Scientist: The target is a glutaredoxin family protein from Nitrospinota: MPITLEILTKKDCCLCDDAKIIIDRVLQDYDARLIITDIESDNDLFEQYKEKIPVLKINEAEHFVFKVHEITLRKKLDKILRQEK

The starting antibody, numbered sequentially along each chain, is: VH: EVQLQESGPSLVKPSQTLSLTCSVTGDASSIKKLSWIRKFPGNKLEYMGYIFKNGSASYHPSLKSRISITRDTSKNQHYLQLSSVTTEDTATYYCANGDFDYWGEGTLVTVSA VL: DIVLTQSPATLSVTPGDSVSLSCRASQSVFKLLHWYQQKSHESPRLLIKYAKNRVSGIPSRFSGSGSGTDFTLSINSVETEDFGMYFCQQSLFSPTTFGGGTKLEIK

Predicted starting complex, target first:
Amino acid sequence: MPITLEILTKKDCCLCDDAKIIIDRVLQDYDARLIITDIESDNDLFEQYKEKIPVLKINEAEHFVFKVHEITLRKKLDKILRQEK
Amino acid sequence: EVQLQESGPSLVKPSQTLSLTCSVTGDASSIKKLSWIRKFPGNKLEYMGYIFKNGSASYHPSLKSRISITRDTSKNQHYLQLSSVTTEDTATYYCANGDFDYWGEGTLVTVSA
Amino acid sequence: DIVLTQSPATLSVTPGDSVSLSCRASQSVFKLLHWYQQKSHESPRLLIKYAKNRVSGIPSRFSGSGSGTDFTLSINSVETEDFGMYFCQQSLFSPTTFGGGTKLEIK
Repeated sequence: MPITLEILTKKDCCLCDDAKIIIDRVLQDYDARLIITDIESDNDLFEQYKEKIPVLKINEAEHFVFKVHEITLRKKLDKILRQEK
Repeated sequence: EVQLQESGPSLVKPSQTLSLTCSVTGDASSIKKLSWIRKFPGNKLEYMGYIFKNGSASYHPSLKSRISITRDTSKNQHYLQLSSVTTEDTATYYCANGDFDYWGEGTLVTVSA
Repeated sequence: DIVLTQSPATLSVTPGDSVSLSCRASQSVFKLLHWYQQKSHESPRLLIKYAKNRVSGIPSRFSGSGSGTDFTLSINSVETEDFGMYFCQQSLFSPTTFGGGTKLEIK
């Protein structure tokens, strides 16, 4: 099963930019797909997440809020890949 | 430290299959993703595709019907095959790691009758 | 595919000049834009990652700036070893794409 990462983000968000850089770096080592979701594209998403970004989901579950920690992200992906064996 | 080196024929005839090898030396285990890139005459770079250590490969959509990227972990070698070549496939071919901070020296392949 | 448009196509300068090279993306790539140098008969060399982060060993005369769609590579006081091709590359969208390049040449 391919791993799907989804980052909920908006324009002019320094924490979101930092998270994207970390995700890009990790994706050079892990076979996973990234979906970028702009919360400003949907009023319900904006109201739900405007005080809670960035959010990184892994396979539809929220795993990080505000900051993505690279070592922790790698460990979470390693665990998923072990369980697929 | 990692070193990458491309090898294969420098001349291929139209309609044949271009086959190249990327040999990895040094700390080969640090290469999780190996990419193939080509540079056309006129200095245009094209990303061709990649392969992960687990064997999963992905290809540029324009090449998908003609390209195969594979590897042999016991030899630390990665392979590119491009079928049905034309003169438009003449280029310098590079392998690189996922971060593009290690590149091979490149090998010029000319497709000519 | 994301198109990266580099300008100018050619810059002719004298050593000691300062220059700026432009890369424009067809849609926002945020800060996932990287710069490479390629001298004649050499492989590409990564200079700048993530718009502004110099790679270890790259001289401080190289700097990057920008985000979104507009990016700049600056070379303060060009040295003779700096002549060659410069490429930008985006890593956000698949497939990853490169710009058409800017040739930096001696006047």

Every structure and binding effect here is computed rather than measured.

The first candidate changes light-chain F to Y at position 30 and Y to F at 50. Does it lose predicted affinity?

Colleague: Yes, it does. Position 30 still rests against target K20 but leaves I36. Position 50 keeps its packing on target I21 and D24, but without the hydroxyl it cannot hydrogen-bond to D24 or the R25 backbone. Either change could be responsible.

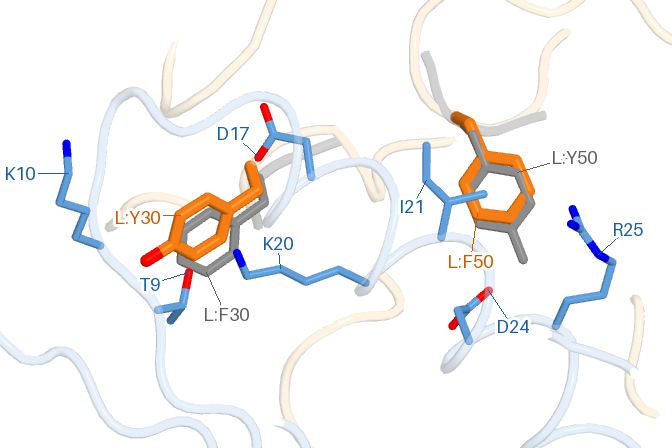
Light-chain F to Y at 30 and Y to F at 50 near target K20, I21, D24 and R25, with old side chains gray, new ones orange and target residues blue. Dashes in these pictures mark polar contacts in a single prediction; the text follows the consensus of the predictions, so the two can differ.

Scientist: Would predicted binding be better or worse with heavy-chain F to N at 52, G to S at 98 and D to G at 99, plus light-chain F to D at 30?

Colleague: Worse. Heavy-chain N52 hydrogen-bonds to target D31 but gives up the ring's packing on D29 and Y30. Heavy-chain S98 bonds to the target's Q28 backbone, while G99 hardly reaches Q28. Light-chain D30 forms a salt bridge with target K20, but loses I36 and sits near the like-charged D17. The new polar contacts apparently don't repay the losses.

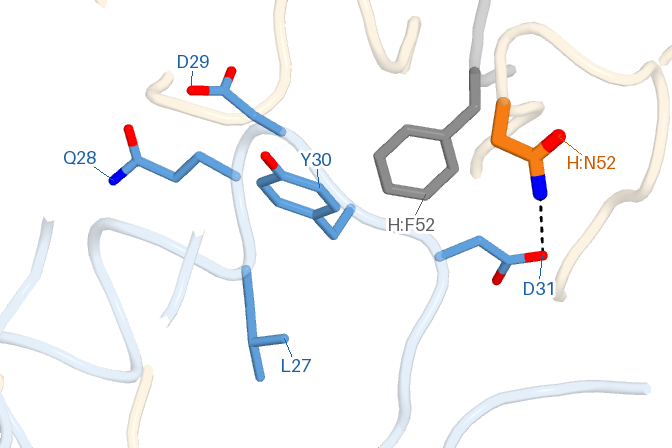
Heavy-chain F to N at 52, beside target D29, Y30 and D31.

Scientist: Take heavy-chain F to D at 52 and S to G at 56, with light-chain L to V at 32 and L to F at 92. Can that out-bind the current lead?

Colleague: No, it is predicted to fall far short, with no reliable placement on the target. Originally, the heavy-chain pair meets target D31, and the leucines cover K20, D24 and I36. An aspartate beside D31 might be repelled, but the changes can't be separated.

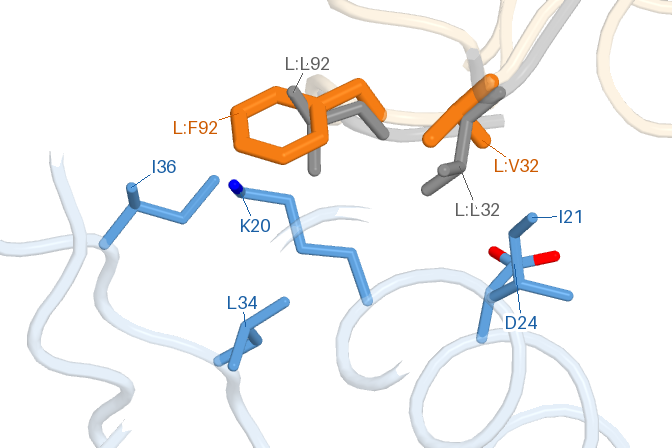
Light-chain L to F at 92 and L to V at 32, overlaid on the earlier pose near target K20, D24 and I36.

Scientist: Is affinity lost with heavy-chain K to N at 32 and F to N at 52, plus light-chain Y to H at 50 and L to I at 92?

Colleague: Yes, heavily, and the predicted pose is uncertain. The original heavy-chain residues lie against target D29, and the light-chain ones against I21, D24 and I36, so both chains' footholds are altered at once.

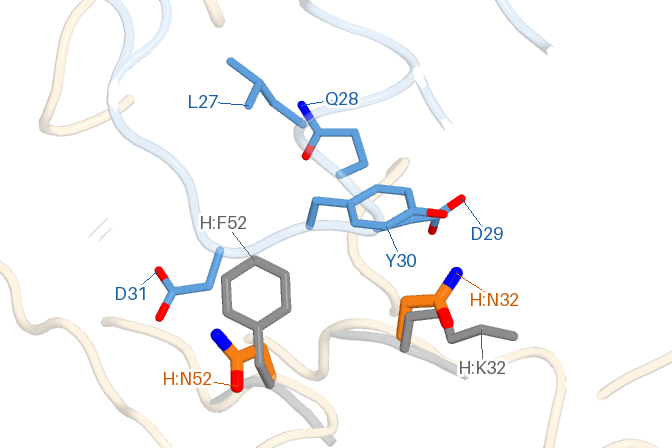
Heavy-chain F to N at 52 and K to N at 32, overlaid on the earlier pose near target D29 to D31.

Scientist: Is heavy-chain F to N at 52, alone, better or worse?

Colleague: Much worse in prediction, with no dependable pose. The ring's broad contact with target D29, Y30 and D31 probably matters, and asparagine is too small to replace it. The second candidate included this change and suffered less, so context counts too.

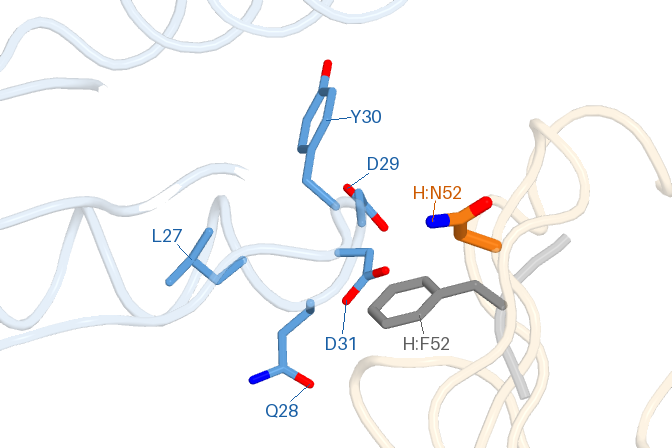
Heavy-chain F to N at 52, with target L27 through D31.

Scientist: Can heavy-chain K to H at 32 with light-chain Y to F at 50 beat the current lead?

Colleague: No, predicted binding is far weaker. Histidine still touches target D29, though it largely lacks lysine's positive charge. Phenylalanine again forfeits the hydrogen bonds to target D24 and R25. That hydroxyl looks valuable, although its removal is never seen alone.

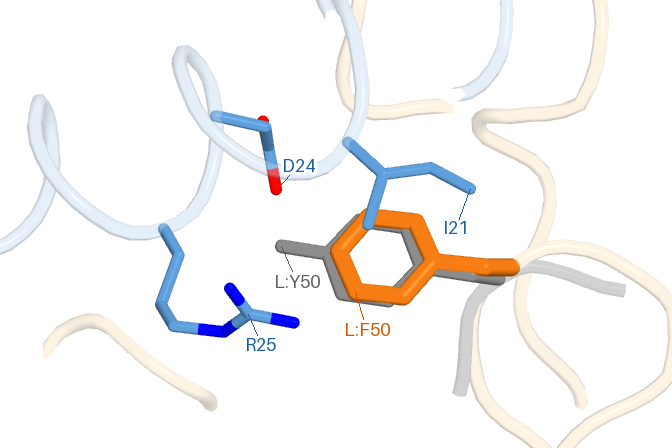
Light-chain Y to F at 50, facing target I21, D24 and R25.

Scientist: Does affinity drop with heavy-chain K to Y at 32 and F to L at 100, plus light-chain F to Y at 30 and P to L at 95?

Colleague: Yes, it is expected to. Both tyrosines keep their predecessors' contacts, and neither new leucine steadily touches the target. However, light-chain L32 loses target K20 and light-chain L92 loses I36, hinting at a looser fit.

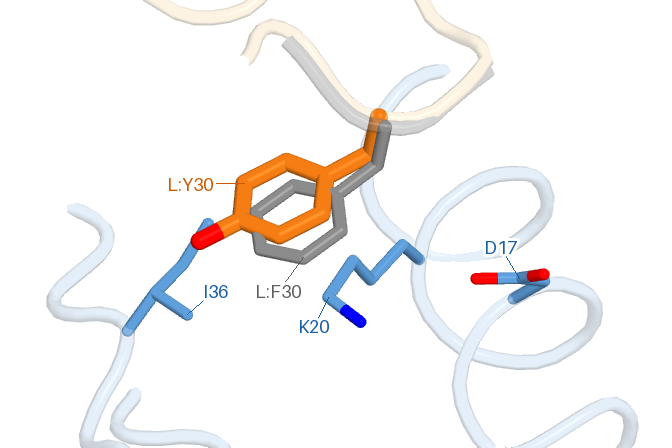
Light-chain F to Y at 30, near target D17, K20 and I36.

Scientist: Better or worse after heavy-chain D to L at 99 and light-chain K to Y at 31?

Colleague: Far worse, computationally, and no pose is trustworthy. The aspartate lay against target Q28 and the lysine against D17. Losing a positive charge beside D17 could hurt, as could leucine's greasy bulk beside Q28.

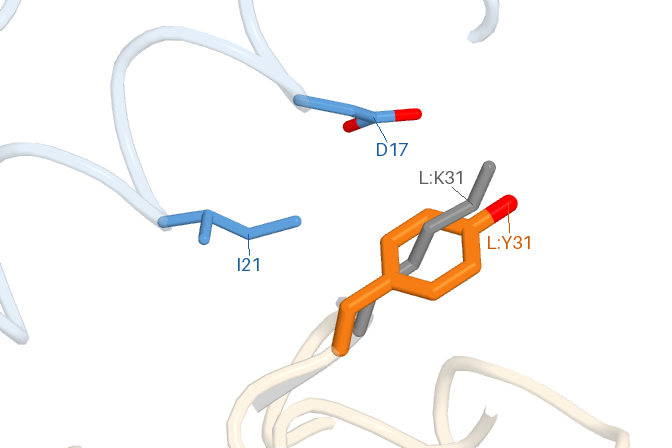
Light-chain K to Y at 31, near target D17 and I21.

Scientist: Can heavy-chain F to M at 52 with light-chain S to T at 91 out-bind the current lead?

Colleague: No, it falls short in prediction. Threonine preserves the hydrogen bond to target D24. Methionine holds target Y30 and D31 but not D29, perhaps an incomplete substitute for a flat ring. Heavy-chain K32 also ends up near the like-charged target R74, and light-chain K31 leaves D17.

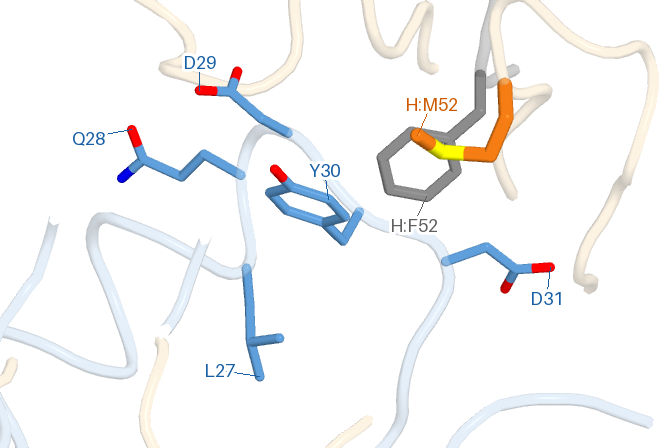
Heavy-chain F to M at 52, beside target D29, Y30 and D31.

Scientist: Does light-chain L to F at 32 cost affinity?

Colleague: Yes, the predicted loss is large, and the pose becomes unreliable. Leucine fits against K20 and D24 on the target's helix, where a bigger, rigid ring may not have room.

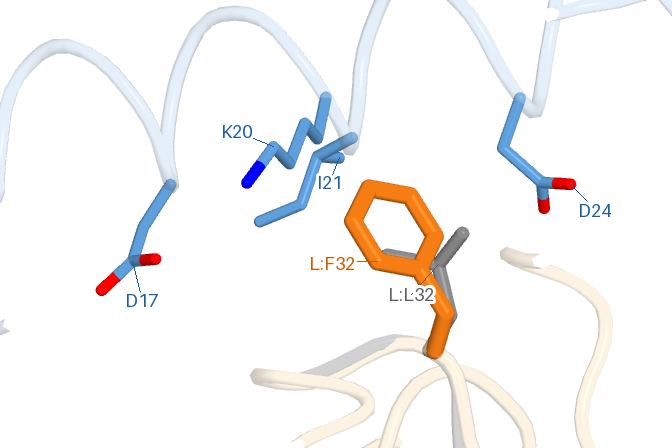
Light-chain L to F at 32, near target K20, I21 and D24.

Scientist: Would heavy-chain D to G at 99 bind better or worse?

Colleague: Better, by prediction, so it becomes the current lead. Glycine only grazes target Q28, where aspartate packed, and heavy-chain K33 loses its hydrogen bond to Q28. Those losses don't explain a gain. Possibly shedding a negative charge without adding bulk suits this acidic surface. The other changes in the second candidate may have masked the benefit.

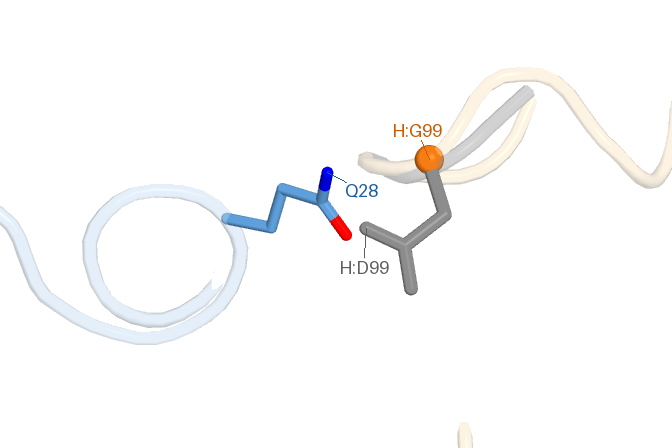
Heavy-chain D to G at 99, beside target Q28.

Scientist: Can heavy-chain S to G at 56 with light-chain Y to S at 50 outdo that new lead?

Colleague: No, its modelled binding is much weaker. Glycine cannot keep the hydrogen bond to target D31. Serine merely brushes target I21, losing tyrosine's packing and its bond to D24. A hydroxyl on so short a side chain seems unable to reach.

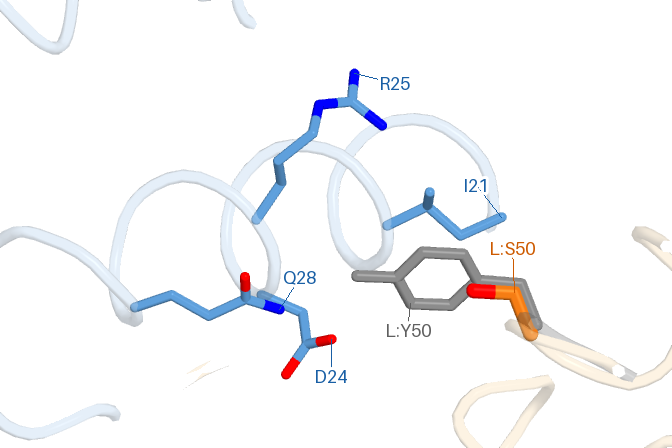
Light-chain Y to S at 50, near target I21, D24 and R25.

Scientist: Is affinity lost with heavy-chain Y to I at 50 and light-chain L to D at 32?

Colleague: Yes, a great deal in prediction, with no convincing pose. This tyrosine only skimmed target D31, whereas the leucine packed against K20, I21 and D24. An acid beside D24 is the likelier problem, though that isn't isolated.

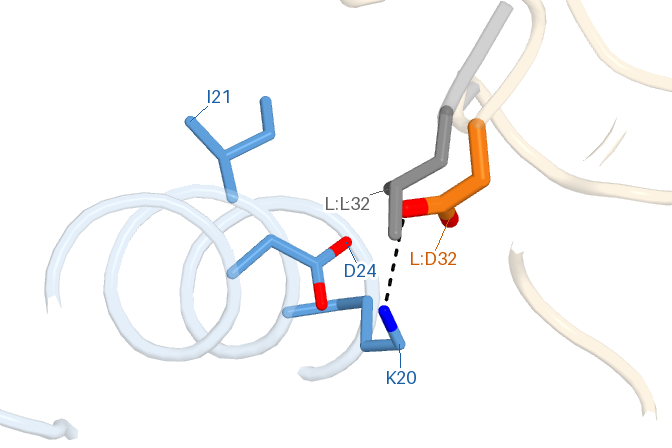
Light-chain L to D at 32, near target K20, I21 and D24.

Scientist: Better or worse with heavy-chain S to G at 58 and light-chain P to L at 95?

Colleague: Better, as predicted, and both changes join the current lead. Neither position steadily touches the target before or after, and light-chain L32 loses target K20, so contacts offer no explanation. Altered loop flexibility is one possibility.

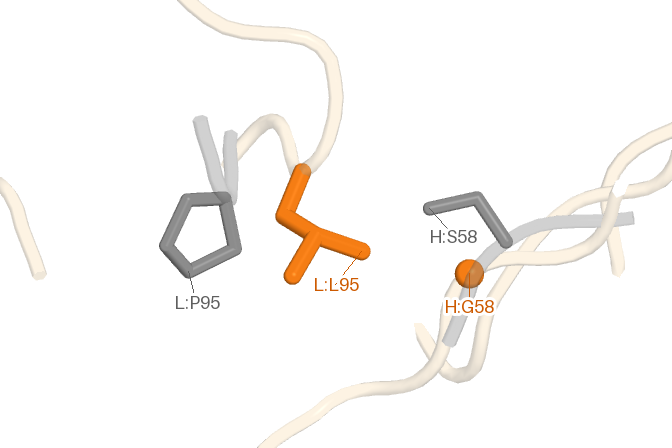
Heavy-chain S to G at 58 and light-chain P to L at 95, with no target residue close enough to draw.

Scientist: Can heavy-chain F to L at 100, with light-chain N to E at 53, F to Q at 93 and S to A at 94, out-bind the current lead?

Colleague: Yes, it is predicted to, and all four are kept. Light-chain E53 gains a faint touch on target I21, while the others stay without steady contact. The benefit may be indirect, and no single change can be credited.

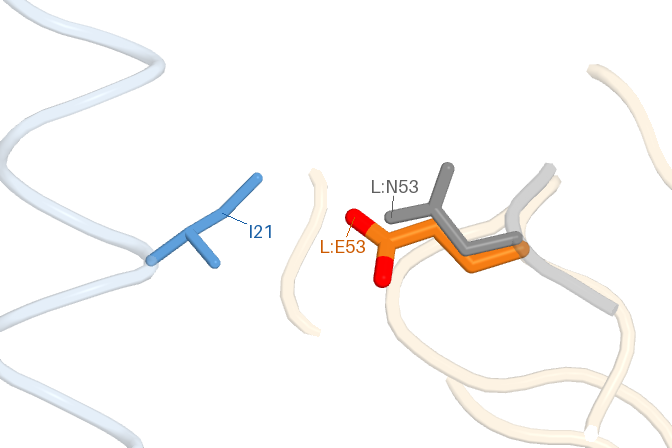
Light-chain N to E at 53, near target I21.

Scientist: Which design is best overall?

Colleague: That last candidate, with a confidently modelled interface and predicted binding far better than the start. It carries heavy-chain G58, G99 and L100, and light-chain E53, Q93, A94 and L95: VH: EVQLQESGPSLVKPSQTLSLTCSVTGDASSIKKLSWIRKFPGNKLEYMGYIFKNGSAGYHPSLKSRISITRDTSKNQHYLQLSSVTTEDTATYYCANGGLDYWGEGTLVTVSA VL: DIVLTQSPATLSVTPGDSVSLSCRASQSVFKLLHWYQQKSHESPRLLIKYAKERVSGIPSRFSGSGSGTDFTLSINSVETEDFGMYFCQQSLQALTTFGGGTKLEIK

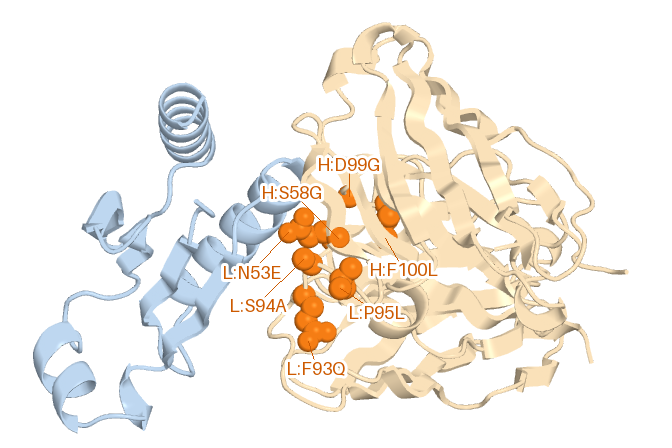
The final complex, with the target pale blue, the binder pale orange and changed side chains as orange spheres.

Scientist: So what does this target want from a binder?

Colleague: Against its helix, the predictions favor light-chain Y50, packing on I21 and hydrogen-bonding to D24 and the R25 backbone. Beside it, they favor a leucine-sized light-chain residue at 32 and a hydroxyl at 91 for target D24. Light-chain F30 covers target K20 and I36, and light-chain K31 now forms a salt bridge with D17.

Against the target's Q28 to D31 stretch, they favor an aromatic ring at heavy-chain 52, a hydrogen-bond donor at 56, lysines at 32 and 33, and glycine at 99.

They disfavor shrinking heavy-chain F52 or enlarging light-chain L32. Less certainly, since those changes came in groups, they disfavor replacing light-chain Y50 or putting acids against the target's aspartates. The predicted gains come from changes at or beyond the edge of the interface, with the central residues left intact.